The target is a leucine-rich repeat-containing N-terminal plant-type domain-containing protein from Pentapetalae.

Target sequence: MNSLISLRRLDISFNKLTGSLPKLPPNLLEFALKANSLSGSLYNSSFDGLTQLEVVELSENSFSGTIQAWFFLLPSLQQVNFSNNSITRVEIWKPTNLNSDLVAVDLSFNKLEDNLPRNLSAYPLLSSLSLRYNRLRGPIPSEFSKKESLKRLFLDGNFLNGTPPEDFFSGKTSVSGSLGDNCLQRCPVSSELCLKSQKPSAICQQAYGGKPSIKCLLHYGE

Starting minibinder sequence: MELTTFEKDGREYLLIEQDDGSIIIIDLSPALEADGEPVEVENKYKNPDDDDDDWEEGSARVRLR

Predicted complex (target, then binder):
């Protein structure tokens, strides 16, 4: 009997695993390796044929590099936790014909440096997104404020700039979470999303090249 | 690392061979017999620098469903 083929759920969390992921058992529904010492990138070869995989738990490891688009497009994927790793980039492609079961993505406490990945807004069932405590830059795309499926949004602890989309505060959406601890202008303190204050101007100036932007100077003058 | 399974004395094991030569062996039999319920299983860990006889019992949790 090949028991590897029979495995539906494998949880080897809190162990002494190192190195990169191997080729995974082909019929997994759920896979958890939280709190190991895994490193390197996610390789397509590890996930080849995992058409039934729904839940991936890889938090508290040392994964690095880019999580490529093929991962988020896994056909049955519903929940992903990569928090507390060293990921520097994610590639997000829109799902074909809105075919995606992805509901929850946690990429908190990584090293993401690019703009907020706006294509996540195209995932029709995405309800919970956390990108808190990364190094994300640029504005918050308005698509997230108009996304009816999105109920939890944690973007705090980044370097996001500009004015947050007004639809977050119109009362038409009931998104919970945080936009604080960024470089945002005019995040209304009456909103629970903005309870945490923004970063000091000097920190934001340093993150954007050390010179004050015209936008940041005008913010002070208001 | 490489994941394989093997049988010994009517029991099923997961063998994990890591790139540094360390090895983890997990007894899958309780999880496979539990009809899909999660179970805690014991593992054995071998440090790559130890003798073949020096296996450590892991206190880590492994769940198979």
């Amino acid at each position: 009997m090949n028991s590897l083929i029979s495995l539906r759920r494998l949880d080897i969390s809190f162990n002494k695993l190192t190195g990169s992921l191997p080729k995974l058992p082909p019929n997994l529904l759920e896979f958890a390796l939280k709190a190991n010492s895994l490193s390197g990138s996610l390789y397509n070869s590890s996930f080849d044929g995992l058409t039934q995989l729904e839940v991936v738990e890889l938090s508290e490891n040392s994964f690095s590099g880019t999580i490529q688009a093929w991962f988020f497009l896994l056909p049955s994927l519903q929940q992903v936790n990569f928090s507390n790793n060293s990921i520097t980039r994610v590639e997000i492609w829109k799902p074909t014909n809105l075919n995606s079961d992805l509901v929850a993505v946690d990429l908190s406490f990584n090293k993401l440096e690019d703009n907020l990945p706006r294509n996540l807004s195209a995932y029709p069932l995405l309800s919970s997104l956390s990108l808190r405590y990364n190094r994300l830059r640029g504005p918050i795309p308005s698509e997230f404020s108009k996304k009816e499926s999105l109920k939890r949004l944690f973007l705090d602890g980044n370097f996001l700039n500009g004015t947050p989309p007004e639809d977050f505060f119109s009362g038409k959406t009931s998104v919970s979470g945080s936009l604080g601890d960024n470089c945002l202008q005019r995040c209304p303190v009456s909103s629970e999303l903005c309870l945490k204050s923004q970063k000091p101007s000097a920190i934001c100036q340093q993150a954007y090249g050390g010179k004050p932007s015209i936008k940041c100077l005008l913010h002070y003058g208001e | 690392m490489e994941l394989t399974t093997f049988e010994k004395d009517g029991r099923e094991y997961l063998l994990i061979e890591q790139d540094d030569g360390s090895i983890i062996i997990i007894d899958l039999s309780p999880a496979l017999e539990a009809d899909g319920e999660p179970v805690e299983v014991e593992n054995k860990y071998k440090n790559p620098d130890d003798d073949d006889d020096d296996w450590e019992e892991g206190s880590a949790r492994v769940r198979l469903r």

Every gain, loss or tie we see here is a computed estimate, as is every structure; nothing has been measured.

## Round 1: I24F and R65N

We begin with binder Ile24, which rests on target Leu17, and the terminal Arg65, which grazes target Arg8. With I24F and R65N, predicted affinity rises, and this becomes our working design. Phe24 spreads across target Asn15, Lys16 and Leu17, while Asn65 hydrogen-bonds to target Ser6, including backbone to backbone. We cannot separate their contributions here.

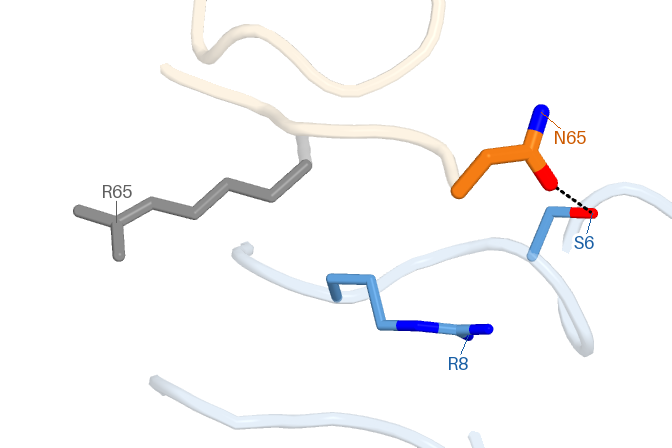
R65N near target Ser6 and Arg8, with the old binder overlaid on the new pose: old side chain gray, new orange, target residues blue. Only one of the repeated predictions is pictured each time, with dashes for its possible hydrogen bonds; only those that persist from model to model count as bonds in the text.

## Round 2: M1W and Q18S

Binder Met1 lies against target Leu17 and Pro22; Gln18 touches that leucine and hydrogen-bonds to target Thr18's backbone. The double substitution comes out far behind in the prediction, so we drop it. Trp1 actually reaches more target residues, including Leu21, Leu33 and Leu38, while Ser18 bonds to Thr18 but leaves Leu17. These contacts don't readily explain so large a loss.

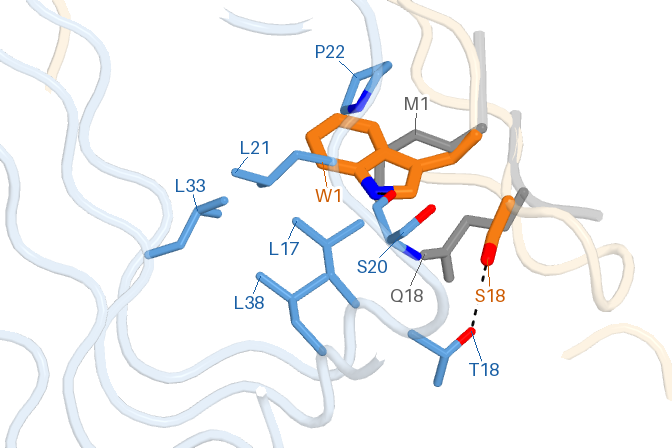
M1W and Q18S with target Leu17, Thr18, Ser20, Leu21, Pro22, Leu33 and Leu38.

## Round 3: F24Y and N65H

Now back to binder Phe24, over target Asn15 through Leu17, and Asn65, bonded to target Ser6. This pair is predicted to bind worse and is set aside. Tyr24 adds a hydrogen bond to target Lys16's backbone, but His65 keeps only the backbone link to Ser6. That loss, or the cost of burying a hydroxyl, may be responsible.

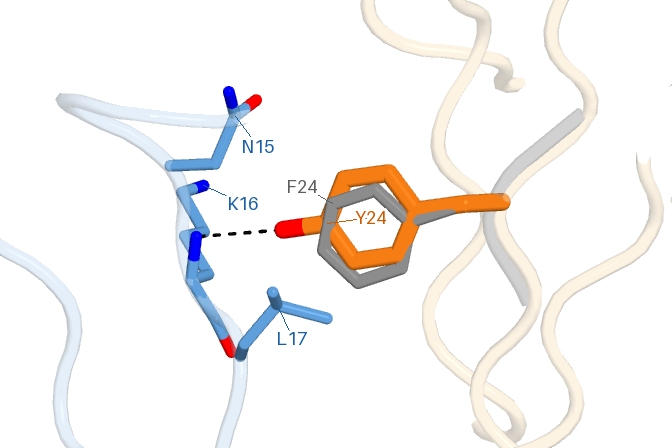
F24Y beside target Asn15, Lys16 and Leu17.

## Round 4: P38L and N43S

Pro38, in a binder loop, only brushes target Arg9, and Asn43, on strand 4, hydrogen-bonds to target Asn15. Together the substitutions are computed to be favorable, and we keep both. Leu38 leans on Arg9, while Ser43 has no lasting contact. Extra packing or a freer loop might help, but neither substitution is tested alone.

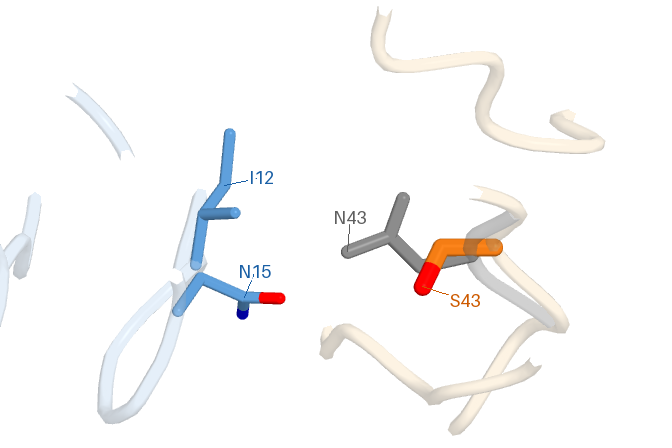
N43S with target Ile12 and Asn15.

## Round 5: R63E

On binder strand 5, Arg63 pairs its backbone with target Arg8 and Arg9, its positive side chain lying against theirs. R63E is expected to enhance affinity and joins the working design. Glutamate preserves the pairing and packing and forms a salt bridge with Arg9. Most likely, we have exchanged repulsion for attraction.

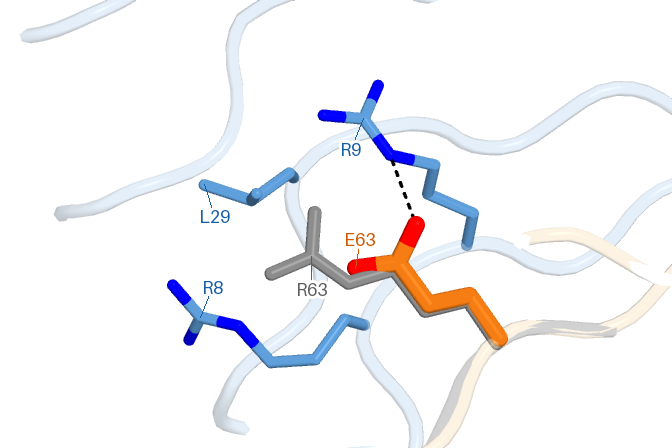
R63E with target Arg8, Arg9 and Leu29.

## Round 6: F24I and L64A

Binder Phe24 covers target Asn15 through Leu17, and Leu64 sits against target Ser6 and Leu7. The variant comes out ahead in the prediction, so both substitutions stay. Ile24 touches only Leu17, and Ala64 hardly reaches the target. But look nearby: binder Gln18 and Ser43 pick up hydrogen bonds to target Lys16's backbone and Asn15, respectively. Perhaps removing bulk lets these neighbors settle.

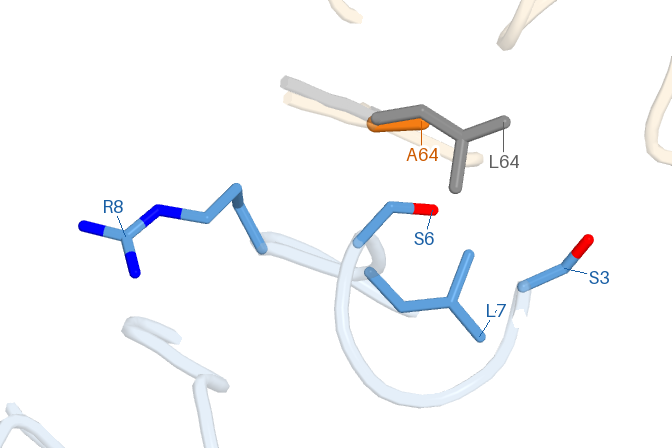
L64A with target Ser3, Ser6, Leu7 and Arg8.

## Round 7: A60P

Ala60, within binder strand 5, nestles against target Ile12. With proline here, predicted affinity falls sharply, and we retain alanine. Pro60 still meets Ile12, but binder Ser43 and Ser59 lose their bonds to target Asn15, and binder Ile16 leaves target Leu17. Proline restricts the backbone and lacks an amide hydrogen, so it probably distorts the strand.

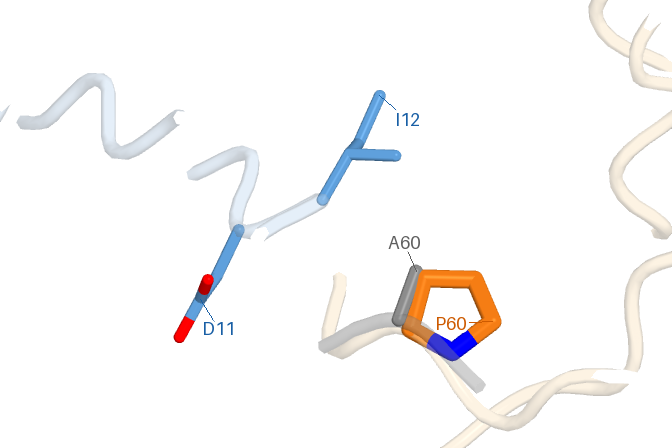
A60P beside target Asp11 and Ile12.

## Round 8: L38T and R61Y

Binder Leu38 now just skims target Arg9; Arg61 holds target Asp11 through backbone pairing, packing and a salt bridge. Predicted affinity is about unchanged, and the working design stands. Thr38 remains marginal, and Tyr61 keeps everything but the salt bridge. That bridge may be dispensable, unless the substitutions offset each other.

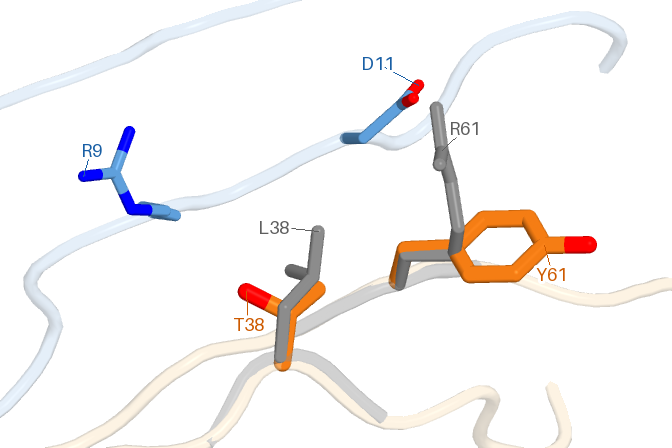
R61Y and L38T with target Arg9 and Asp11.

## Round 9: D20R and E56D

Asp20, in a binder loop, lightly touches target Thr18, while Glu56, on strand 5, forms a salt bridge with target Lys16. The combination is computed to be unfavorable, and we discard it. Arg20 finds no stable partner, and Asp56 retains the bridge. Shorter reach or added positive charge could matter, but the contacts leave the cause open.

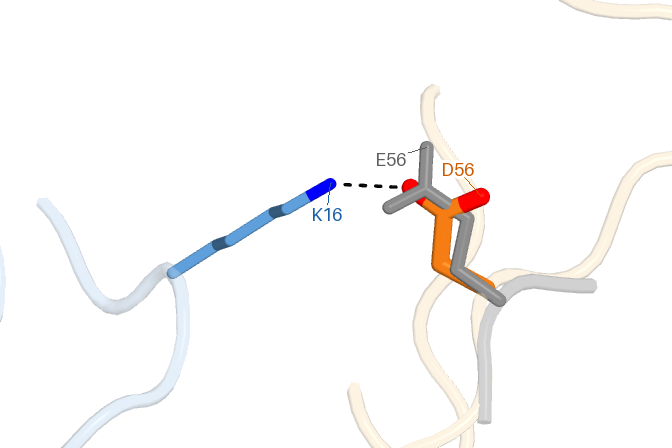
E56D beside target Lys16.

## Round 10: I24V and E63Y

Recall that binder Ile24 contacts target Leu17, and Glu63 bridges to target Arg9. This variant is predicted to bind far worse and goes no further. Val24 still reaches Leu17, though binder Met1 no longer does. Tyr63 keeps the backbone pairing and packing without the salt bridge. Given round 5, the missing charge is a plausible cause, though valine may contribute.

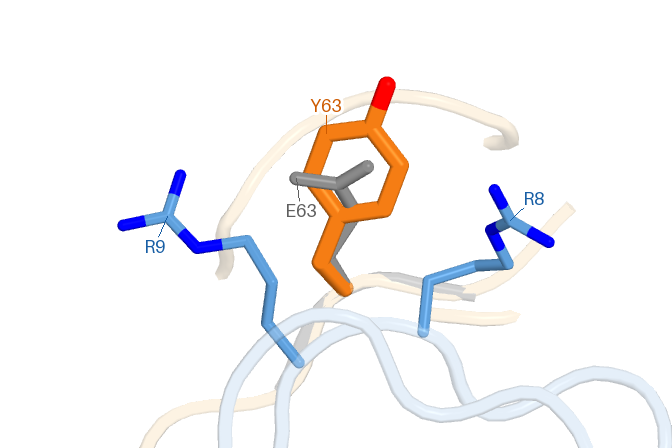
E63Y beside target Arg8 and Arg9.

## Round 11: L38F

Here we change only binder Leu38, at the fringe of target Arg9. The prediction comes out roughly level, so leucine stays. Phe38 lies against both target Arg9 and Asp11, suggesting that extra packing from this loop buys little.

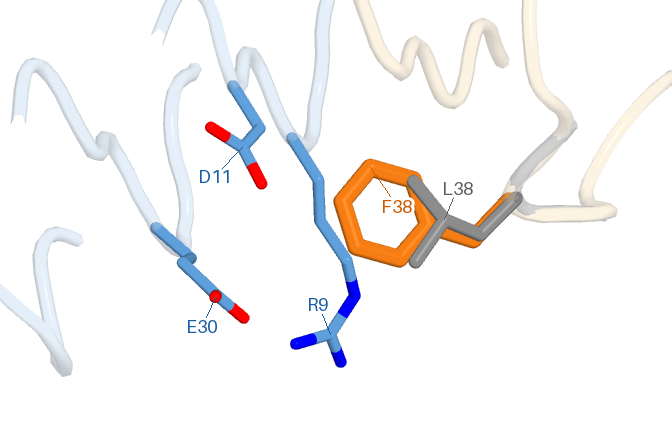
L38F with target Arg9, Asp11 and Glu30.

## Round 12: A64L

Binder Ala64, in faint contact with target Ser6 through Arg8, returns to leucine. The substitution is computed to be about neutral, and we keep alanine. Leu64 again covers target Ser6 and Leu7, apparently to little effect. This hints that F24I supplied the gain in round 6.

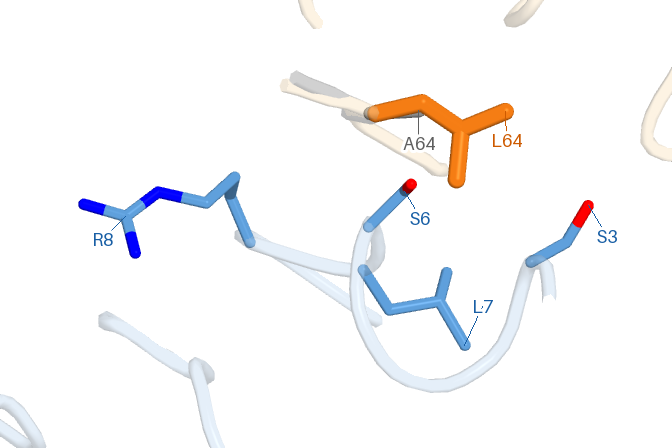
A64L with target Ser3, Ser6, Leu7 and Arg8.

## Round 13: E56K and R61D

These substitutions reverse the charges of binder Glu56 and Arg61, which bridge to target Lys16 and Asp11, respectively. They are expected to reduce affinity greatly, and neither is kept. Lys56 loses steady contact, while Asp61 stays backbone-paired but puts negative charge beside Asp11. Binder Ser43 also releases target Asn15. Lost attraction plus new repulsion is the likely explanation.

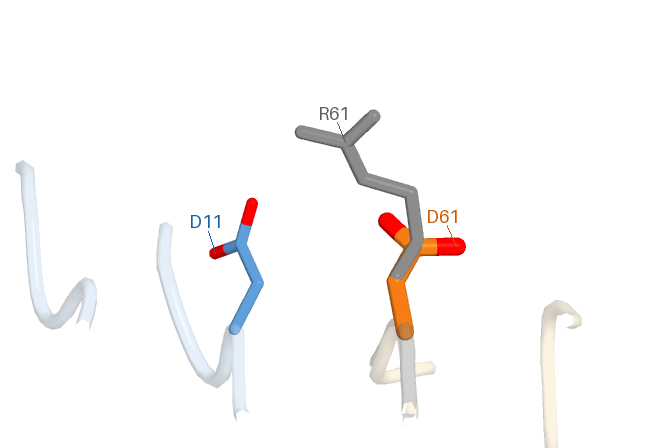
R61D beside target Asp11.

## Round 14: E7P and S59K

Glu7, on binder strand 1, has no persistent target contact, and Ser59 bonds through its backbone to target Asn15. The variant is predicted to bind about equally well and isn't adopted. Pro7 stays off the interface, and Lys59 keeps the backbone bond, presumably why little changes.

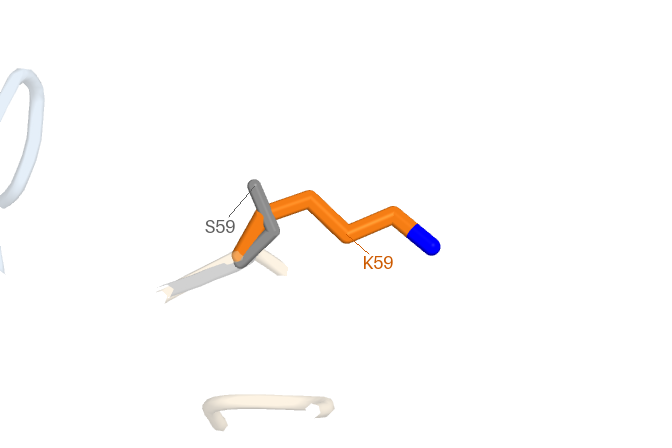
S59K, with no target residue near enough to draw.

## Round 15: Q18M

Gln18, on binder strand 2, hydrogen-bonds to target Lys16 and Thr18 and rests on Leu17. With Q18M, predicted affinity hardly moves, so glutamine remains. Met18 gives up those bonds and lies against target Leu17 and Thr18; nonpolar contact may compensate.

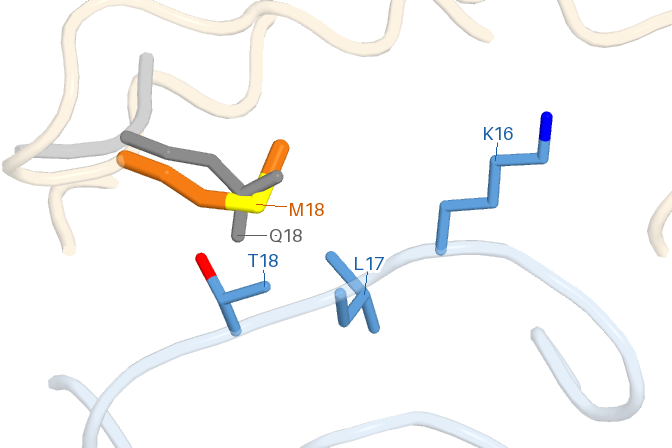
Q18M with target Lys16, Leu17 and Thr18.

## What this target wants

Our best design comes from round 6. It carries P38L, N43S, R63E, L64A and R65N, and is predicted to bind far better than the start, with a confidently modelled interface.

Its sequence: MELTTFEKDGREYLLIEQDDGSIIIIDLSPALEADGELVEVESKYKNPDDDDDDWEEGSARVEAN

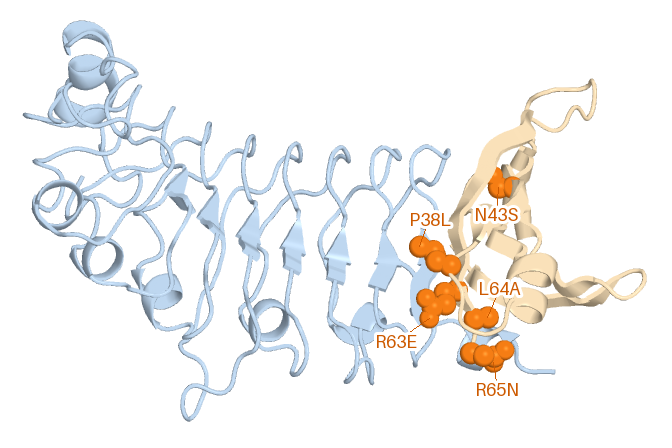
The whole final complex, target pale blue and binder pale orange, with side chains that differ from the start as orange spheres.

So what do we take home? The predictions favor a binder strand and tail whose backbone, at positions 59, 61, 63 and 65, bonds along the target from Asn15 to Ser6. They also favor complementary charge, most clearly glutamate at 63 facing target Arg8 and Arg9. Binder Glu56 and Arg61 match target Lys16 and Asp11, although tyrosine appears tolerable at 61.

For packing, they favor modest nonpolar side chains: isoleucine at 24 against target Leu17, and alanine at 60 against target Ile12. Binder Met1 also meets Leu17, as does position 18, where glutamine or methionine serves. Binder Leu3, Thr5, Glu12, Leu14, Ile16, Ile26 and Tyr45 contact the target too, but go untested.

Finally, the predictions argue against proline in the pairing strand and against like charges facing each other. And more contact alone need not raise predicted affinity, as added bulk at binder positions 38 and 64 shows.